User: What is the target, and where does the antibody sit on it?

Target: MIIWVDADACPKPIKAILIRNAQKRHIDTYFIANHSVSLPPSTFLKKYQVAQGFDMADNAILQRLQAGDILVSQDIPLAAEAITIGAQVITPRGERYTEDNIAMALSQRNAMTALRDLGVVTGGVKAFSQIDSKRFADNLTLLFNQHQL

Starting Fv: VH: DVQLQESGPSLVKPSQTLSLTCSVTGDLKGLGIWSWIRKFPGNRLEYMGYVTSLGRIHYNPSLKSRISITRDTSKNQYYLDLNSVTTEDTATYYCANLNNDYWGQGTLVTVSA VL: DIVLTQSPATLSVTPGNSVSLSCRASQSVSDDLHWYQQKSHESPRLLIKYATTLESGIPSRFSGSGSGTDFTLSINSVETEDFGMYFCQQNINFPTTFGGGTKLEIK

Folding the sequences together gives this model.
Amino acid sequence: MIIWVDADACPKPIKAILIRNAQKRHIDTYFIANHSVSLPPSTFLKKYQVAQGFDMADNAILQRLQAGDILVSQDIPLAAEAITIGAQVITPRGERYTEDNIAMALSQRNAMTALRDLGVVTGGVKAFSQIDSKRFADNLTLLFNQHQL
Amino acid sequence: DVQLQESGPSLVKPSQTLSLTCSVTGDLKGLGIWSWIRKFPGNRLEYMGYVTSLGRIHYNPSLKSRISITRDTSKNQYYLDLNSVTTEDTATYYCANLNNDYWGQGTLVTVSA
Amino acid sequence: DIVLTQSPATLSVTPGNSVSLSCRASQSVSDDLHWYQQKSHESPRLLIKYATTLESGIPSRFSGSGSGTDFTLSINSVETEDFGMYFCQQNINFPTTFGGGTKLEIK
């Protein structure tokens, strides 16, 4: 099992949780970004800096992802692809995407995009908070427990 | 088990379109990305591109103007079209799920007048 | 594209001896370097992933080492079923690329 992190949009508290768990649990964790990611020395923490360009990080993740791996990303279209590969998806806010809910998540995302394009602007995205960090840590732990079965 | 089988013509004339089908059978759960790779005479391998079950496509830039990779998920078939072929496109063509190391047997396509 | 240069092109060995195959990348591929075997009339088979990790079901006489630009596949005590072509593959940048291969043959 490998953890793949879409690091272009990974909040610092989530990165810290991932680093701690990778080292504690001895889980290979790869940070994929179009920029340099700062990581402490560890055989379990690795980074790939991809070329800048449209979808370069997404393509890099999809070509490496295996069934049973974990993807950390907030990109819903990427999450949908990852699920067809057999990966487990958790967002930085701790939401889990599965075969059961990904179609609804895509539909809701598309509907909100359409409303913004039409000028019917609703409230902005909720700010990232400590509640989000706790939810992420808790749900990440649940994913680890499921894999050790 | 998963099995991949390439099919299509073994001989194609220059300037025509090379068209191949990858048929996939078996337990397809978790197999959402499918690639085409070719092996030239002299053992050089070239990655051509992929299509996902959801329709995401990514092509090798060296082939971008000539290549089309498509799918029919109801048939579990994945297709390669390569336009305007020359004798330099003579190769053994493989479909694969590289993430899980599943490869077809390969099919030799000769481009000759 | 990232160019992978394999050496030697052909390696003749008596079964029971050990060999090392080299792969050099034109730029750093970190550890995103993989080794495939292709025997005559067969499809490629993954041996080593991420430079050093042995794929499930592959004999322990195979091992990989290196990072960045210089990589080695080692085969301890070559067996007759090991003869064939060996390719390295990088996947750090699209498109993924393969080395030109090393043919391992019986001396």

Expert: It is the UPF0178 protein DCR13_04170 from Gammaproteobacteria, possibly a single domain of it. The site spans helices bearing Asn59, Gln63, Arg64 and Glu81, strands bearing Trp4, Tyr30 and Tyr48, and nearby loops. Numbering runs sequentially along each chain. All structures and outcomes here are model predictions, untested by experiment.

User: What does heavy-chain G30S/L54V do?

Expert: Gly30 grazes target Thr84, Ile85 and Gly86, while Leu54 rests against target Ala80, Glu81 and Thr84. The mutant is predicted to be severely damaging. No reliable complex emerges, so the contacts cannot explain why.

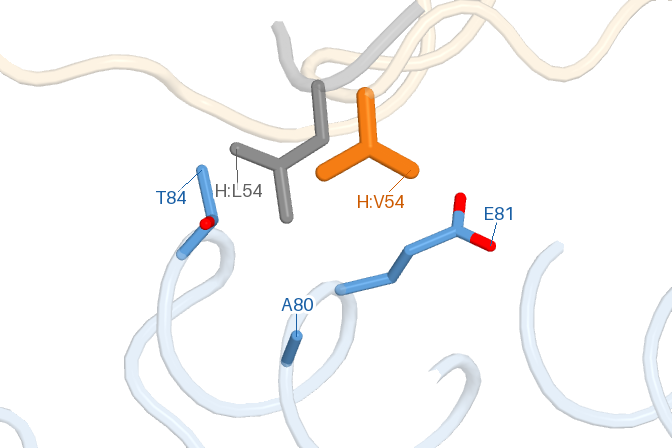
Heavy-chain L54V beside target Ala80, Glu81 and Thr84, with the old side chain gray, the new one orange and target residues blue. The close-ups each come from a single predicted structure, whose polar contacts are dashed; only those that persist from model to model count as bonds in the text.

User: And heavy-chain T52Y/R56H?

Expert: Thr52 hydrogen-bonds to target Glu81, and Arg56 forms salt bridges with target Asp55 and Glu81. Predicted binding is far weaker, with no dependable placement. Mostly neutral histidine may suit this acidic patch poorly, or tyrosine may crowd it.

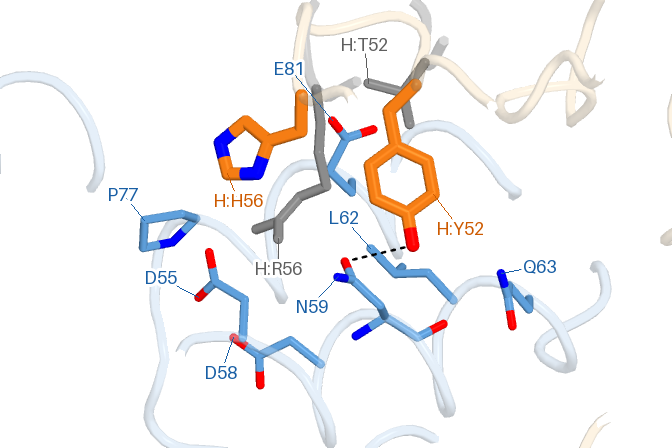
Heavy-chain T52Y/R56H near target Asp55, Asp58, Leu62 and Glu81.

User: What about heavy-chain G30R with light-chain D31S?

Expert: Gly30 makes only glancing contact, whereas Asp31 pairs with target Lys46 and hydrogen-bonds to target Tyr48. Predicted affinity is about unchanged, so the starting design stays. Arg30 lies against target Ala67, Ile85 and Gly86, but Ser31 loses the salt bridge. Gain and loss may cancel.

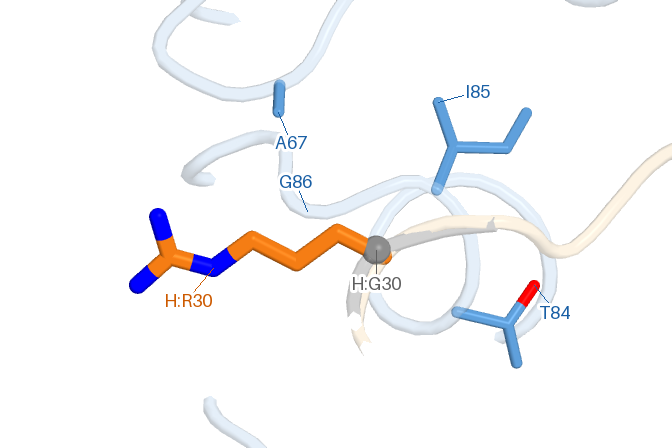
Heavy-chain G30R beside target Ala67, Thr84, Ile85 and Gly86.

User: Heavy-chain L54E with light-chain I92V?

Expert: Leu54 covers target Ala80, Glu81 and Thr84, and Ile92 meets target Tyr48. This mutant underperforms in silico. Val92 keeps its contact, while Glu54 hydrogen-bonds to Thr84 but leaves Ala80. Placing a negative charge beside target Glu81 is a plausible cost.

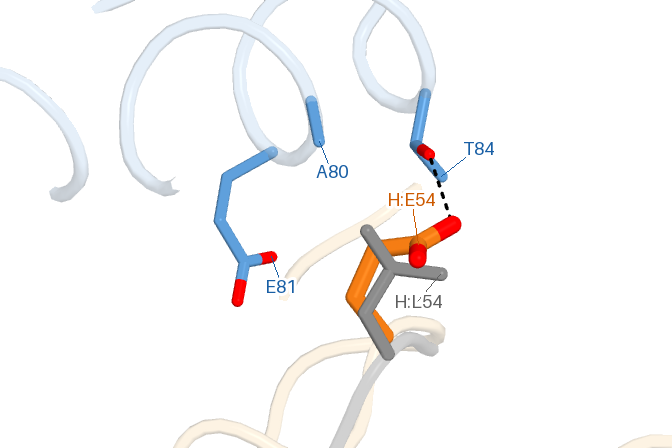
Heavy-chain L54E beside target Ala80, Glu81 and Thr84.

User: How does heavy-chain G30F fare?

Expert: Gly30 has no side chain to offer the target loop it skims. The swap is predicted to be advantageous, giving the best design so far. Phe30 settles against target Ala67, Ile85 and Gly86, probably burying nonpolar surface that glycine leaves exposed.

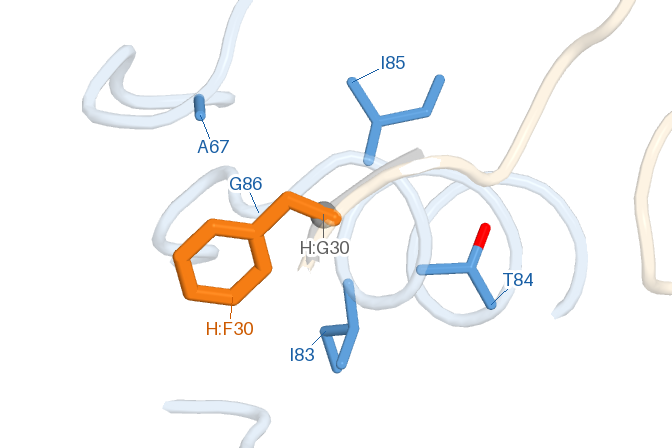
Heavy-chain G30F beside target Ala67, Ile85 and Gly86.

User: On that background, what about light-chain H34N/T96L?

Expert: Neither His34 nor Thr96 touches the target consistently. Predicted affinity increases, and both swaps carry forward. Asn34 still makes no lasting contact, but Leu96 reaches target Gln63, and light-chain Asn93 gains a hydrogen bond to the backbone of target Ala51. A snugger fit may explain it, though neither swap can be credited alone.

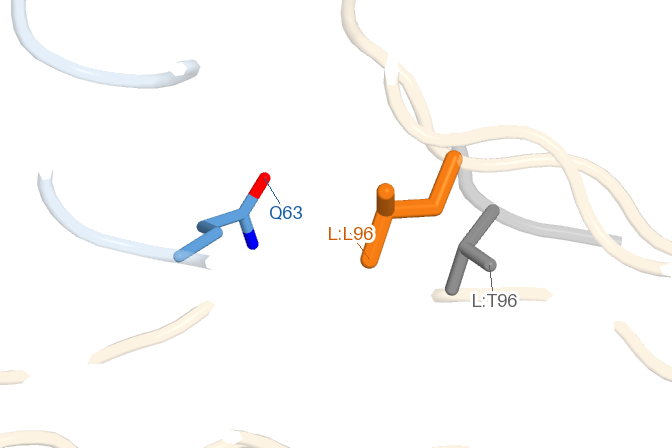
Light-chain T96L beside target Gln63.

User: Heavy-chain H58T with light-chain K49E?

Expert: His58 hydrogen-bonds to target Asn59, and framework Lys49 brushes target Gln66. The pair is predicted to be tolerated, without gain, and is not kept. Thr58 only skims Asn59, and Glu49 hardly reaches target Arg64. New hydrogen bonds elsewhere, including light-chain Asn34 to Arg64, may compensate.

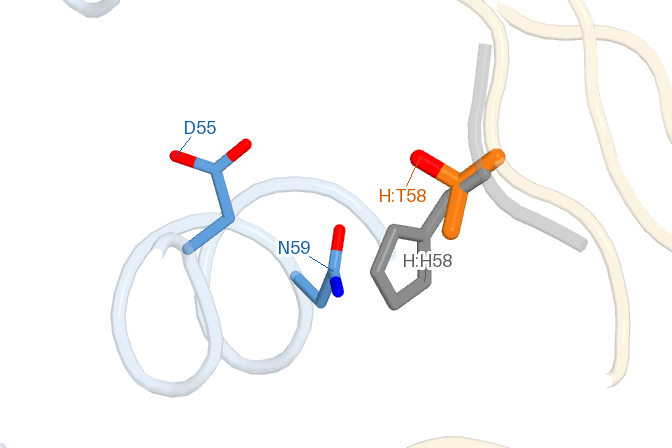
Heavy-chain H58T near target Asp55 and Asn59.

User: What happens with heavy-chain Y50V/R56S?

Expert: Tyr50 hydrogen-bonds to target Asn59 and leans on target Gln63, while Arg56 now bridges target Asp55 and Asp58. Predicted affinity decreases sharply, and no credible complex forms. The shorter side chains presumably cannot supply these interactions, and serine lacks the complementary charge.

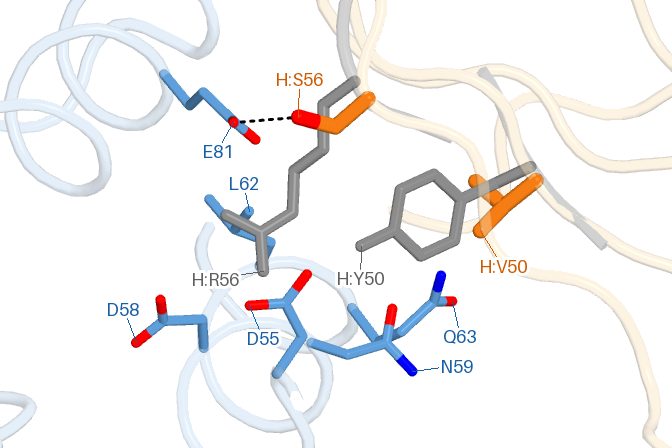
Heavy-chain Y50V/R56S near target Asp55, Asp58, Asn59 and Gln63.

User: And light-chain S30N/D31Y?

Expert: Both original residues touch target Tyr48, and Asp31 also pairs with target Lys46. Predicted binding is weaker. Asn30 makes only faint contact, and Tyr31 lies against target Tyr30, Lys46 and Tyr48. That packing may not repay the lost polar bonds, including light-chain Asn93's to target Ala51.

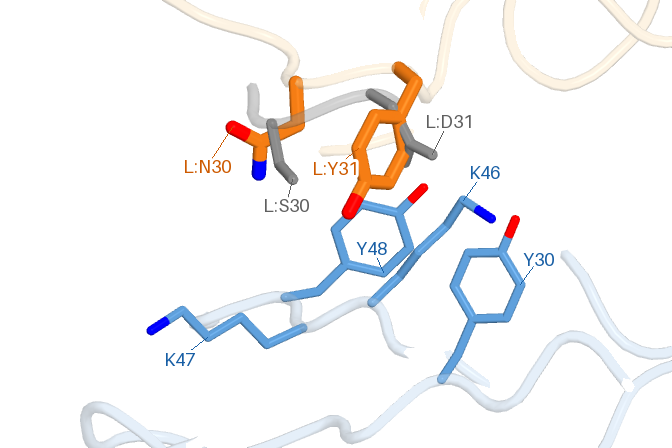
Light-chain S30N/D31Y near target Tyr30, Lys46, Lys47 and Tyr48.

User: Heavy-chain T52I with light-chain N34S?

Expert: Thr52 hydrogen-bonds to target Glu81, while Asn34 has no regular target partner. The combination is predicted to be damaging. Ser34 also lacks a partner, and Ile52 touches target Leu62 and Glu81 but has no hydroxyl to bond with. That loss may matter, as may light-chain Leu96 slipping off target Gln63.

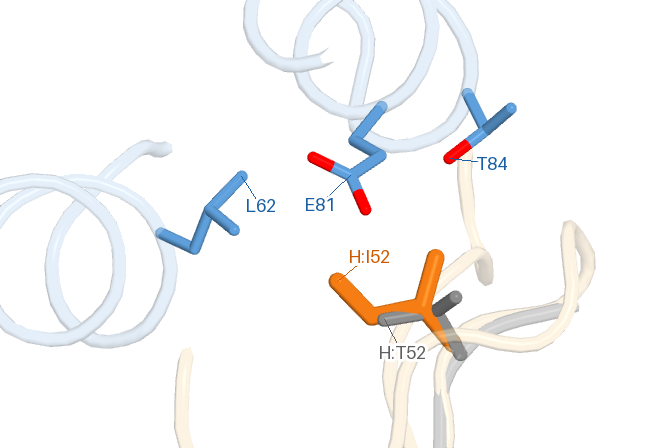
Heavy-chain T52I beside target Leu62, Glu81 and Thr84.

User: What about heavy-chain L54R with light-chain Y50Q?

Expert: Leu54 sits on target Ala80, Glu81 and Thr84, and Tyr50 covers target Ile2, Trp4 and Tyr30. The mutant performs about equally in silico and is set aside. Arg54 retains Ala80 and Glu81, while Gln50 hydrogen-bonds to target Tyr30 and Tyr48, perhaps making up for lost packing.

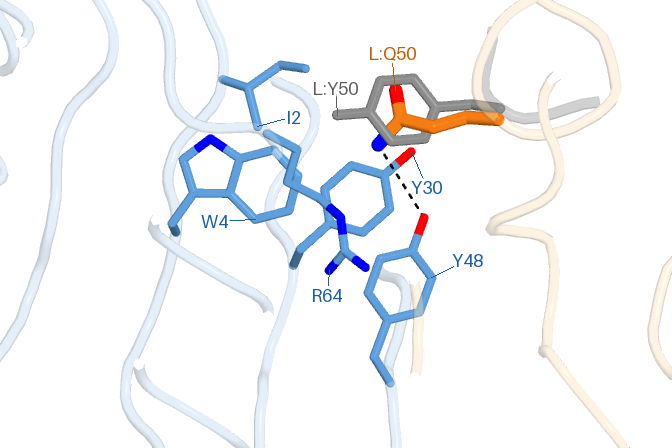
Light-chain Y50Q near target Ile2, Trp4, Tyr30 and Tyr48.

User: Heavy-chain L31V with light-chain D32E?

Expert: Leu31 grazes target Thr84, while Asp32 touches target Tyr48 and forms a salt bridge with target Arg64. Predicted binding is much weaker. Val31 loses its faint contact, yet Glu32 keeps the bridge and adds a hydrogen bond to Tyr48. The contacts do not explain so large a drop.

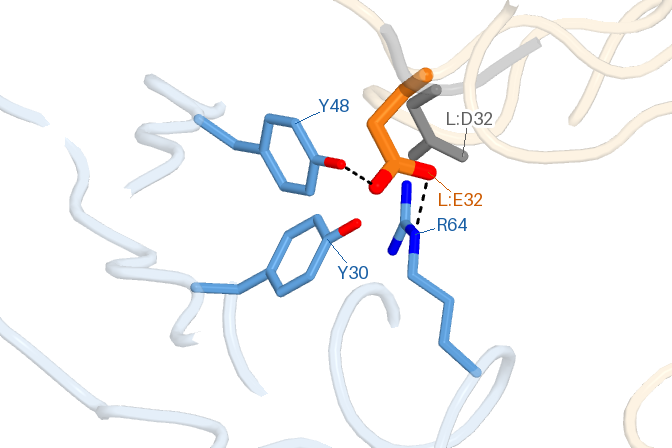
Light-chain D32E near target Tyr30, Tyr48 and Arg64.

User: And heavy-chain H58Y with light-chain N91G?

Expert: His58 hydrogen-bonds to target Asn59, and Asn91 presses against target Arg64. This mutant outperforms the best design so far in silico and replaces it. Tyr58 merely brushes Asn59, while Gly91 hydrogen-bonds to Arg64 through its backbone. Light-chain Asp31 and Asn93 gain contacts with target Tyr30 and Val50, respectively. Glycine may let the loop settle closer, though neither swap appears alone.

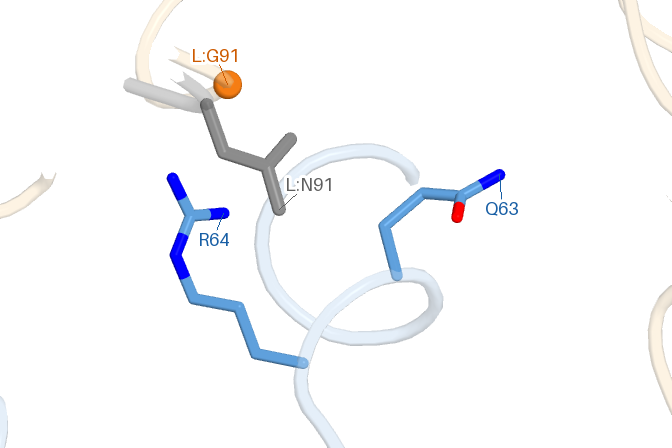
Light-chain N91G beside target Gln63 and Arg64.

User: Heavy-chain F30I with light-chain D32Y?

Expert: Phe30 covers target Ala67, Ile85 and Gly86, and Asp32 pairs with target Arg64. Predicted affinity decreases steeply. Ile30 makes no lasting contact, and Tyr32 touches target Tyr48 and Arg64 without a salt bridge. Either loss could be responsible.

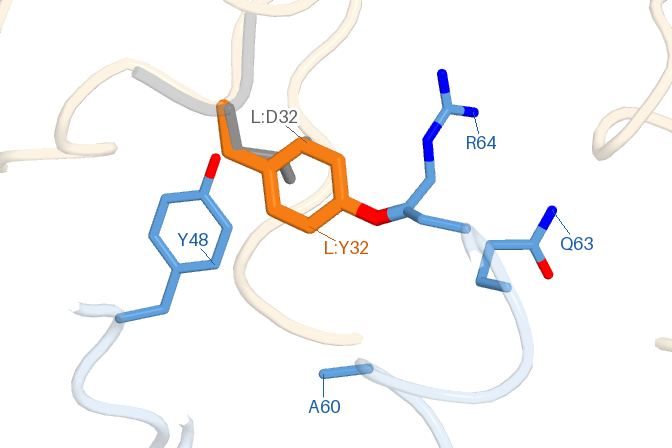
Light-chain D32Y near target Tyr48, Gln63 and Arg64.

User: How about light-chain Y50K/F94Y?

Expert: Tyr50 lies over target Ile2, Trp4 and Tyr30, and Phe94 meets target Asn59 and Gln63. Predicted binding is about the same, so neither swap is kept. Lys50 covers the same patch, probably with its hydrocarbon stem. Tyr94 adds contact with target Met56 and a hydrogen bond to Gln63, without evident net benefit.

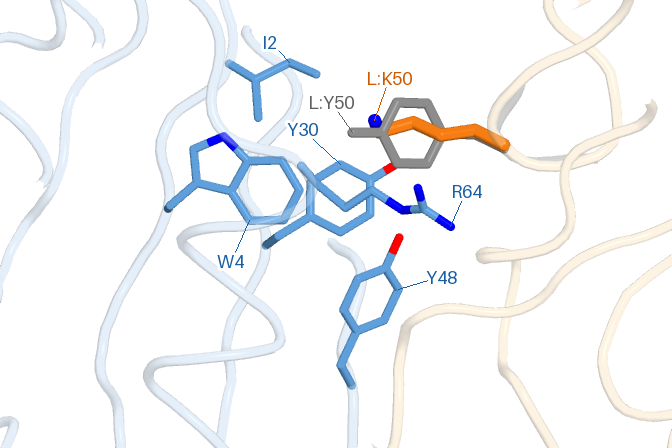
Light-chain Y50K near target Ile2, Trp4 and Tyr30.

User: Heavy-chain G32Y/N99D?

Expert: Gly32 skims target Thr84. Asn99 hydrogen-bonds to the backbone of target Leu62 and Leu65, and through its own backbone to target Gln66. The pair is predicted to be highly damaging, with no trustworthy complex. Aspartate cannot donate side-chain hydrogen bonds to backbone carbonyls as asparagine can, and tyrosine may not fit in glycine's place.

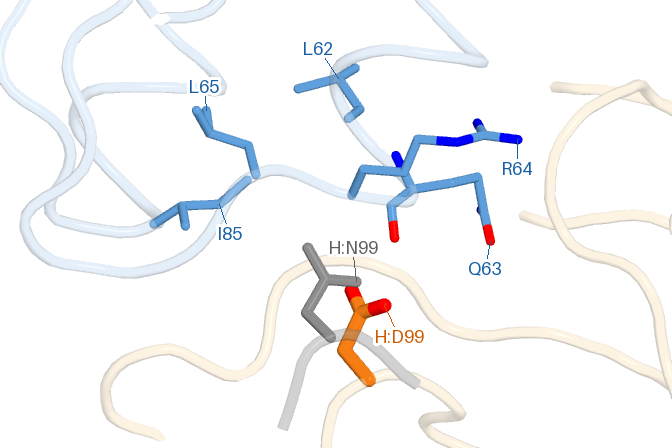
Heavy-chain N99D near target Leu62, Gln63 and Leu65.

User: And heavy-chain F30Y?

Expert: Phe30 rests on target Ala67, Ile85 and Gly86. The swap is predicted to be tolerated but no better, and is not kept. Tyr30 touches the same residues, suggesting that the ring does the work and the hydroxyl adds little.

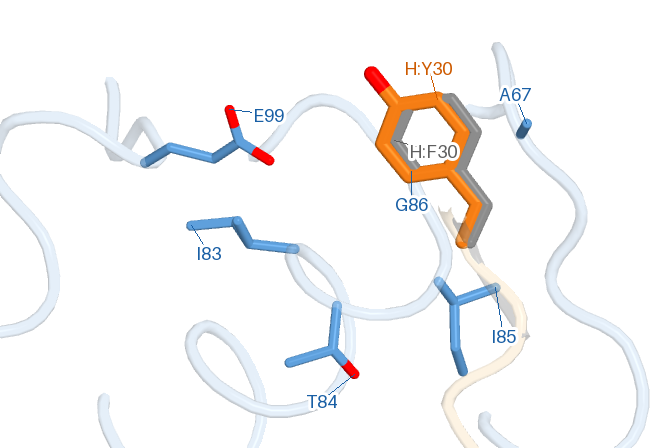
Heavy-chain F30Y beside target Ala67, Ile85 and Gly86.

User: Which design is best overall?

Expert: The one combining heavy-chain G30F/H58Y with light-chain H34N/N91G/T96L. Its predicted binding is far stronger than the starting design's, and its interface is modelled with confidence.

Final Fv: VH: DVQLQESGPSLVKPSQTLSLTCSVTGDLKFLGIWSWIRKFPGNRLEYMGYVTSLGRIYYNPSLKSRISITRDTSKNQYYLDLNSVTTEDTATYYCANLNNDYWGQGTLVTVSA VL: DIVLTQSPATLSVTPGNSVSLSCRASQSVSDDLNWYQQKSHESPRLLIKYATTLESGIPSRFSGSGSGTDFTLSINSVETEDFGMYFCQQGINFPLTFGGGTKLEIK

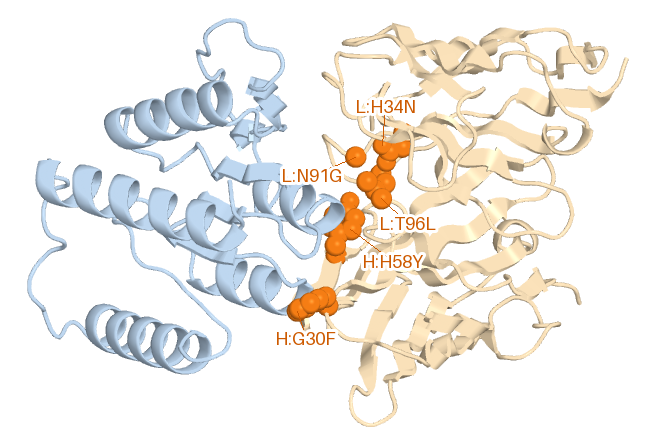
The whole final complex, with the target pale blue, the binder pale orange and side chains that differ from the start as orange spheres.

User: So what does this target want from a binder?

Expert: The predictions favor an aromatic ring at heavy-chain position 30, over target Ala67 and Ile85, the only gain traced to a single swap. They also favor keeping heavy-chain Thr52's hydroxyl and Arg56's positive charge facing the target's acidic patch, with heavy-chain Tyr50 bonding to target Asn59 and heavy-chain Asn99 to the target backbone.

On the light chain, they favor Asp32 against target Arg64 and Asp31 near target Lys46, along with Asn34, Gly91 and Leu96, each adopted as part of a pair. Light-chain position 50 seems permissive, accepting tyrosine, glutamine or lysine.

They disfavor an acid at heavy-chain 54 or 99, serine or isoleucine at heavy-chain 30, losing heavy-chain Arg56, and larger side chains at light-chain 32. Each of these warnings comes from paired swaps, so the individual blame remains uncertain.